# Designing a minibinder against a Methylobacterium DUF6894 protein

The target is a DUF6894 domain-containing protein from Methylobacterium.

Target sequence: MTRYFFNVYDGVSPIDTDGTELSDGQQARREAIRMAGLILMNEGDRLQAGRGWRLEVTDDTGLVLFQLDVQFTEMPGIVTLASDRARAASPRR

Starting minibinder: QSSLSATLTIFFADAPDAYPARFARPAREILEEIGDPDIDVSFRSRSRGGEPPLDEEDARFFVAGAIAFLRRAQ

Backbone model:
Amino acid sequence: MTRYFFNVYDGVSPIDTDGTELSDGQQARREAIRMAGLILMNEGDRLQAGRGWRLEVTDDTGLVLFQLDVQFTEMPGIVTLASDRARAASPRR
Amino acid sequence: QSSLSATLTIFFADAPDAYPARFARPAREILEEIGDPDIDVSFRSRSRGGEPPLDEEDARFFVAGAIAFLRRAQ
Repeated sequence: MTRYFFNVYDGVSPIDTDGTELSDGQQARREAIRMAGLILMNEGDRLQAGRGWRLEVTDDTGLVLFQLDVQFTEMPGIVTLASDRARAASPRR
Repeated sequence: QSSLSATLTIFFADAPDAYPARFARPAREILEEIGDPDIDVSFRSRSRGGEPPLDEEDARFFVAGAIAFLRRAQ
């Protein structure tokens, strides 16, 4: 068992000062992925267009063992969307 | 809505190089089910390898969250 710290850098989340006892680094990566998925599922207002956040997992010495970066990008398309709404409902080539 | 396309790019640092492949299949399945051409998800990893990959169920859970976010963001 090793204590791991899960820090989300999104401008609003507090630093993890408690940590979590987990069996190893693989378990810590799994937990980080689960946390990130929950954030995406439930906390959509944390991300805005052109912004991102990072989840870092460290051990008790501060060594970063795993990092996940999430970037949300909106791109201008060449598509004029109003005229294509009906076709988008059931696209076939 | 939307003269815009939205993409969520997820980069895994210090993770097994199998991570992007583990997420790609459930992402493709969910995106095809939704059928929204304006959203996409991209996965990348930098790794030296050697670590076991995630379970497919964990990867599917994460991808569902990412796609749910994209749908709300539009």

All structures and changes in binding described here are computed predictions, not measurements.

## 1. Position 65

What happens when the starting binder, our first reference, changes from G to A at position 65 in its second helix?

Result: The swap is predicted to improve binding, and this variant becomes the reference. Glycine only grazes target G37, L40 and M41, whereas alanine rests against G37 and M41. Its methyl group probably fills a small gap and may also steady the helix.

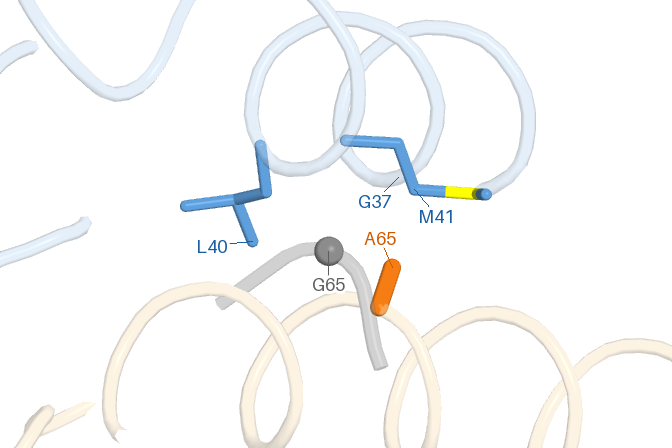
G to A at position 65 beside target G37, L40 and M41, with the old residue gray, the new one orange and the target's residues blue. Each close-up shows one of several predicted models, with close polar atoms joined by dashes; only those that persist from model to model count as bonds in the text.

## 2. Position 53

How does P to E at position 53, in a binder loop, fare?

Result: Predicted binding is stronger, and the swap is carried forward. Proline hardly reaches target Q26, while glutamate lies against Q26 and R30 and forms a salt bridge with R29. Binder E51 loses its own bridge to that arginine, so the gain may reflect added packing or a better-placed negative charge.

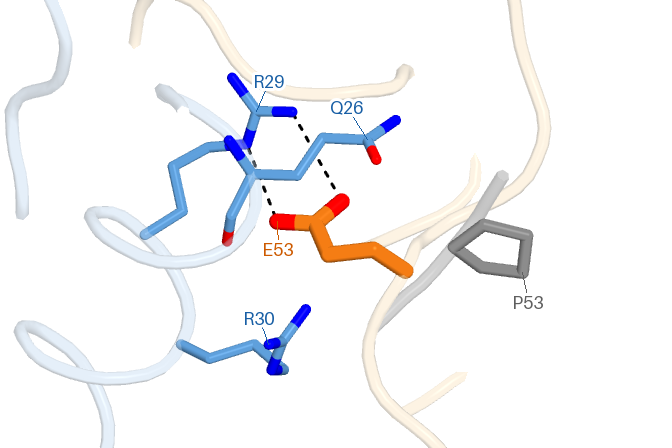
P to E at position 53, near target Q26, R29 and R30.

## 3. Positions 7, 19, 62 and 69

What if the binder takes T to Q at position 7, Y to V at position 19, F to A at position 62 and F to N at position 69?

Result: This variant is a far poorer predicted binder, so the reference stands. In the reference, binder T7 pairs with the backbone of target T73, binder Y19 meets target F66, and the two phenylalanines cover a hydrophobic surface around target L40. The variant cannot be placed reliably. Losing three aromatic rings is a plausible cause, though no single swap can be blamed.

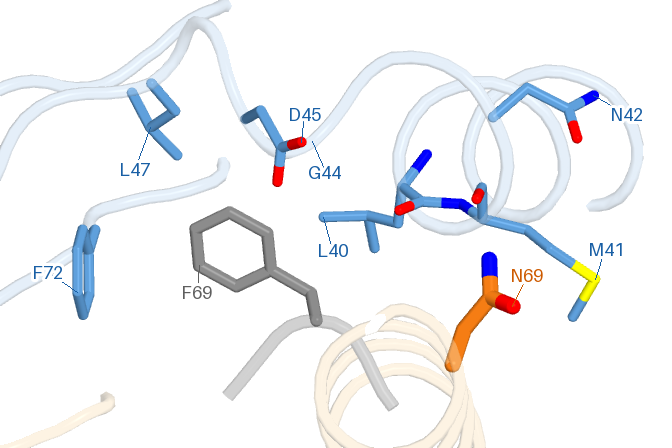
F to N at position 69, laid onto the reference pose near target L40, G44, L47 and F72.

## 4. Position 66

What does A to G at position 66, in the binder's second helix, do?

Result: It is predicted to impair binding and is dropped. Both residues only brush target L40, so direct contact explains little. Glycine may make the helix less stable.

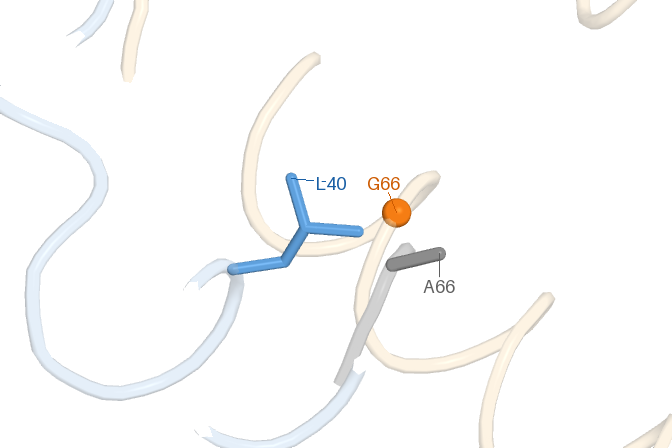
A to G at position 66, beside target L40.

## 5. Position 69

Further along that helix, what comes of F to H at position 69?

Result: Predicted binding is much weaker, and phenylalanine stays. Histidine keeps the contacts with target L40, G44 and L47 but loses the one with target F72. A smaller, more polar ring seems poorly suited to this hydrophobic patch.

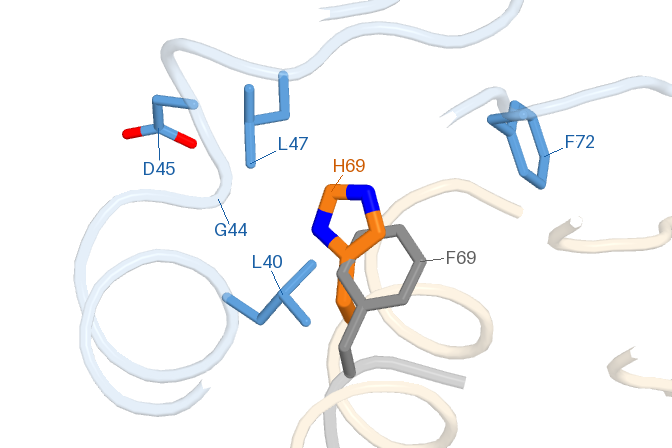
F to H at position 69, among target L40, G44, L47 and F72.

## 6. Position 9

How does the binder respond to T to V at position 9, in its first strand?

Result: The swap is predicted to be strongly deleterious and is discarded. Either residue makes a backbone hydrogen bond with target Q71, while contact with target V70 passes from binder I10 to L8. Replacing a hydroxyl with a methyl may shift the strand's packing, but these modest changes do not account for so large an effect.

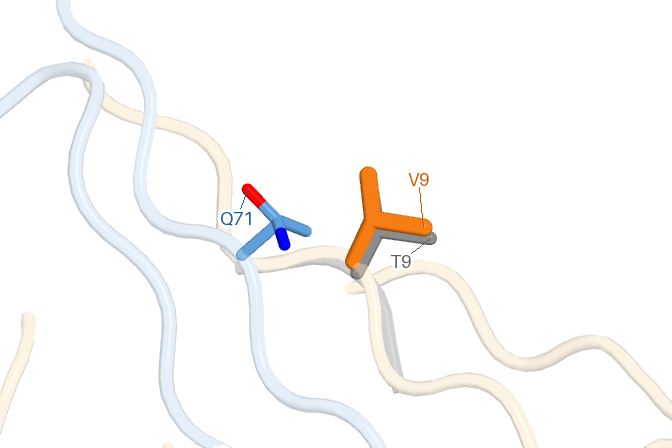
T to V at position 9, opposite target Q71.

## 7. Positions 5, 6, 9 and 32

What follows from combining S to E at position 5, A to L at position 6 and T to S at position 9, all in the first strand, with E to D at position 32 in the first helix?

Result: The combination is predicted to be beneficial and becomes the reference. Binder E5 keeps the backbone bond to target M75 and adds contact with G77 and a salt bridge with R85. Binder L6 settles against target F72 and E74, which alanine only skimmed. Binder S9 still pairs with target Q71, and position 32 has no lasting target contact in either form. The charge pair and fuller packing could both help, but this variant cannot separate the four swaps.

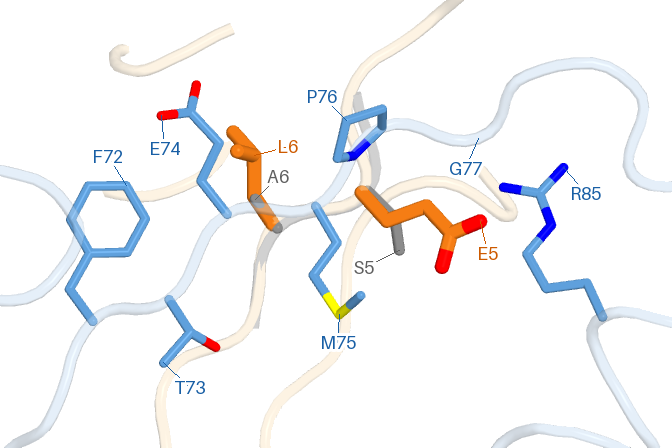
S to E at position 5 and A to L at position 6, with the earlier binder overlaid, near target F72, E74, M75, G77 and R85.

## 8. Position 7

In the same strand, what is the effect of T to L at position 7?

Result: It is predicted to impair binding severely, so threonine is retained. Threonine shares a backbone hydrogen bond with target T73, whereas the leucine variant has no dependable bound arrangement. Leucine could in principle make that bond too, so threonine's polarity or preference for strands may be what matters.

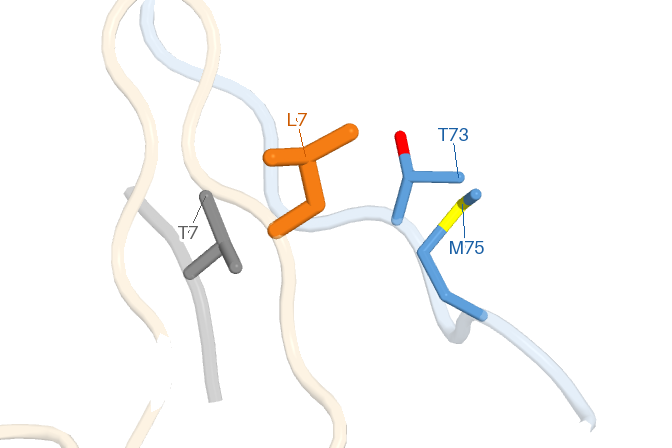
T to L at position 7, beside target T73 and M75.

## 9. Position 11

What about F to P at position 11, further along the strand?

Result: Predicted binding is far weaker, and the reference is unchanged. Binder F11 leans on target D69 and bonds to its backbone, but with proline the model finds no convincing complex. Proline lacks an amide hydrogen and distorts strands, which probably disrupts the pairing.

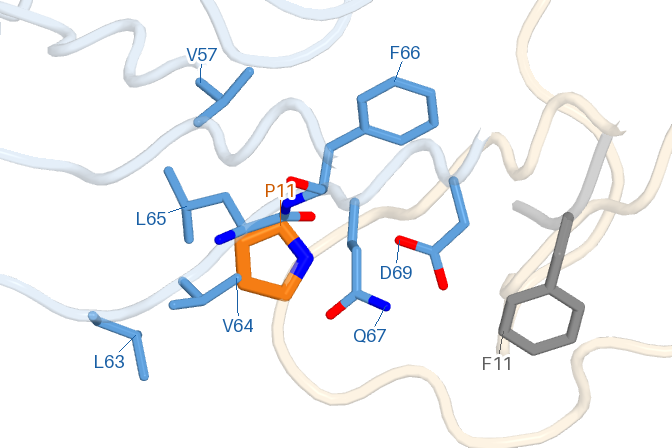
F to P at position 11, laid onto the reference pose near target F66, Q67 and D69.

## 10. Positions 9, 10, 12 and 19

How does a variant fare with S to T at position 9, I to A at position 10, F to N at position 12 and Y to F at position 19?

Result: It is a much poorer predicted binder and is set aside. In the reference, binder I10 and F12 together cover target F66, L68 and V70. The variant sits differently: position 9 pairs with target Q67 instead of Q71, A10 and N12 make only glancing contact, and position 19 leaves target F66 for Q26, R29 and R30. Losing two hydrophobic anchors may let the strand slip, though the swaps are not tested separately here.

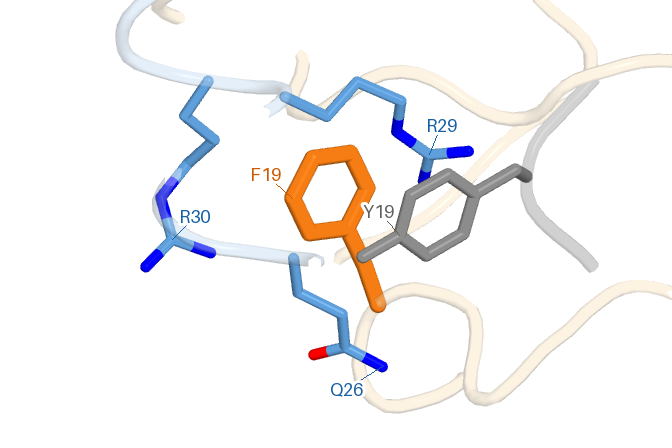
Y to F at position 19, with the reference overlaid, near target Q26, R29 and R30.

## 11. Position 54

Does L to I at position 54, in a binder loop, make a difference?

Result: The swap is predicted to be about neutral, and the reference keeps leucine. Both side chains nestle against target R30 and I33, suggesting that this spot accepts either hydrophobic shape.

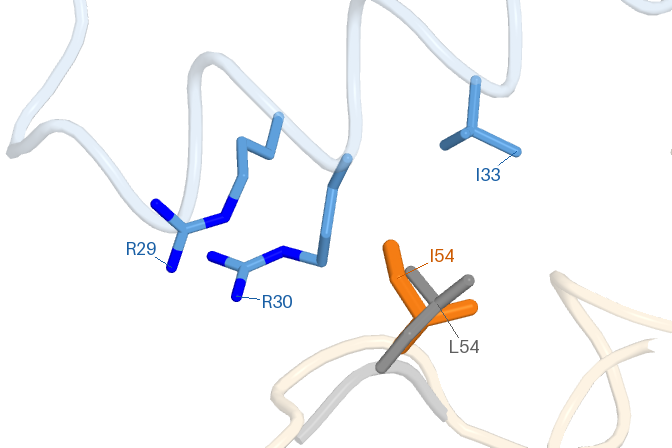
L to I at position 54, next to target R29, R30 and I33.

## 12. Position 39

What happens with I to A at position 39, in the binder's second strand?

Result: Predicted binding weakens sharply, so isoleucine remains. Binder I39 has no persistent contact with the target, yet the variant cannot be placed with confidence. The effect is presumably indirect, with the larger side chain supporting the binder's own fold.

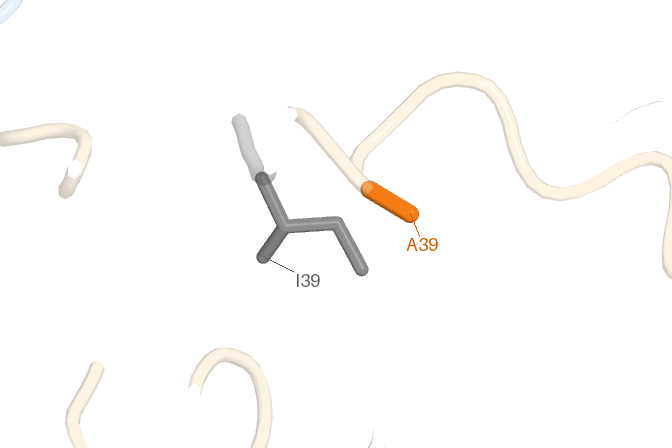
I to A at position 39, with no target residue near enough to show.

## 13. Position 62

Back in the second helix, what does F to P at position 62 do?

Result: This swap is predicted to be highly deleterious and is not adopted. Binder F62 spans target I33, A36, G37 and L40, while the proline variant yields no trustworthy complex. Proline removes the broad ring and may kink the helix, and either could be responsible.

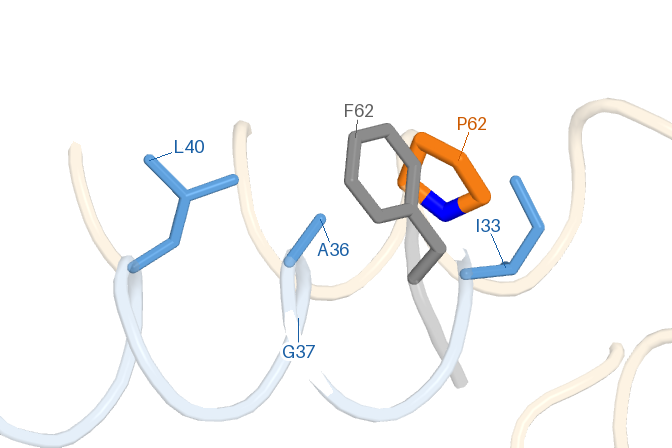
F to P at position 62, laid onto the reference pose beside target I33, A36, G37 and L40.

## 14. Position 9

What if S to T at position 9 is made alone, restoring the starting residue?

Result: The variant is a poorer predicted binder, so serine stays. The backbone bond to target Q71 persists, leaving no explanation in the contacts. Serine outperforms threonine here, and threonine outperformed valine earlier, which suggests a preference for a small, polar, unbranched side chain.

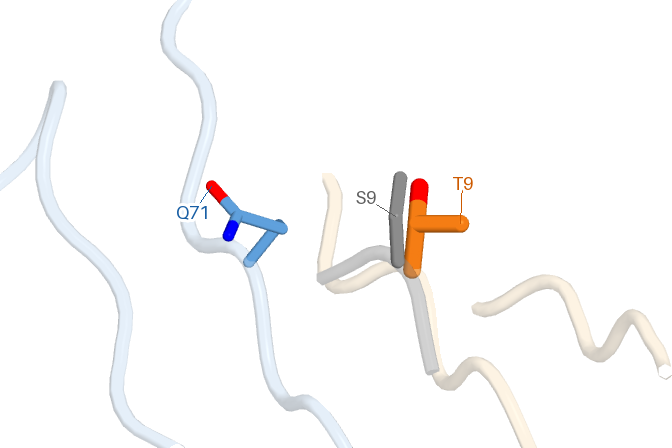
S to T at position 9, opposite target Q71.

## 15. Position 19

How does Y to F at position 19, in the first helix, behave on its own?

Result: It is predicted to impair binding greatly, and tyrosine is kept. Phenylalanine still meets target F66 and also reaches R29 and I33. Elsewhere, however, binder D58 loses its salt bridge with target R30, and binder I10 and P16 lose contact with target V70 and R29, respectively. The hydroxyl may help hold the ring in a position compatible with those interactions.

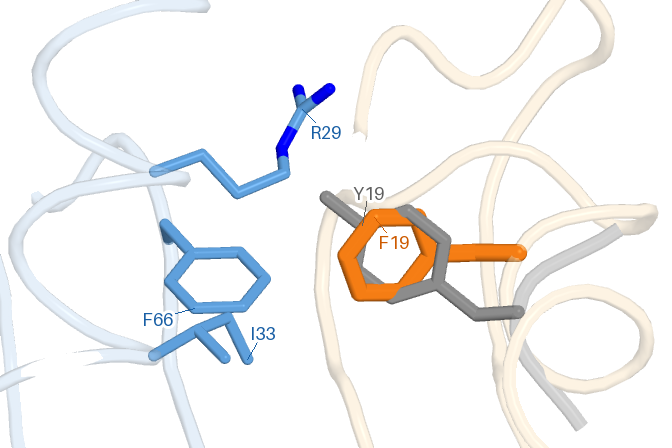
Y to F at position 19, among target R29, I33 and F66.

## 16. Positions 10, 11, 52 and 72

What comes of I to N at position 10, F to K at position 11, P to H at position 52 and R to M at position 72 together?

Result: Predicted binding is much weaker, and none of the swaps is kept. In the reference, binder I10 lies against target L68 and V70, binder F11 pairs with target D69, and binder R72 hydrogen-bonds to the backbone of target L40 and M41. The binder's loop residue P52 has no stable target contact. The variant's placement is uncertain. Lost hydrophobic packing on the strand and lost arginine hydrogen bonds could each contribute.

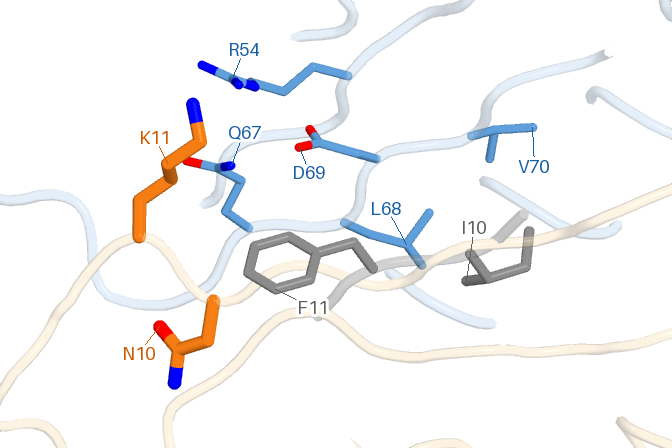
I to N at position 10 and F to K at position 11, laid onto the reference pose near target Q67, L68, D69 and V70.

## The final design and what the target wants

The best design is variant 7, a far better predicted binder than the start, with a confidently modelled interface. It carries E5, L6, S9, D32, E53 and A65 in place of the starting residues.

Final sequence: QSSLELTLSIFFADAPDAYPARFARPAREILDEIGDPDIDVSFRSRSRGGEPELDEEDARFFVAAAIAFLRRAQ

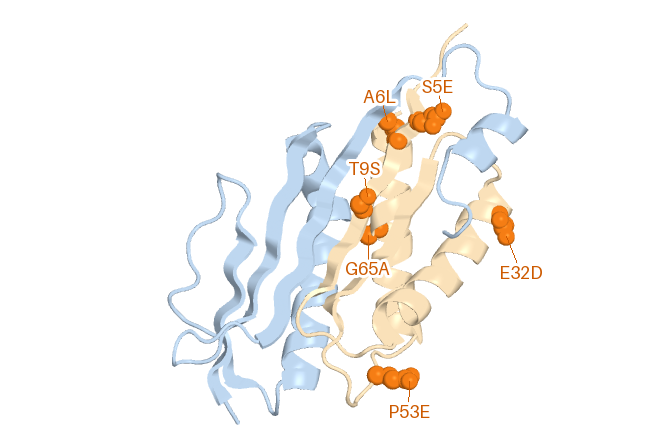
The final complex, with the target pale blue, the binder pale orange and side chains that differ from the start as orange spheres.

The predictions favor a binder strand whose backbone pairs with target Q67, D69, Q71, T73 and M75. Along that binder strand, they favor threonine at position 7 and serine at 9. Hydrophobic side chains at 6, 10 and 12 and a glutamate at 5, facing target R85, also appear suitable, although those positions were only changed in combinations.

Against the target's helical surface, the predictions favor binder phenylalanines at 62 and 69 and alanine rather than glycine at 65 and 66, with binder R72 supplying hydrogen bonds. Near target R29 and R30, they favor glutamate at binder position 53 and accept leucine or isoleucine at 54. Binder position 19, beside target F66, does best with tyrosine.

The swaps to avoid, according to these predictions, are proline in the pairing strand or contact helix, smaller or more polar replacements for the hydrophobic anchors, and trimming binder I39, which seems to matter even though it lies away from the target.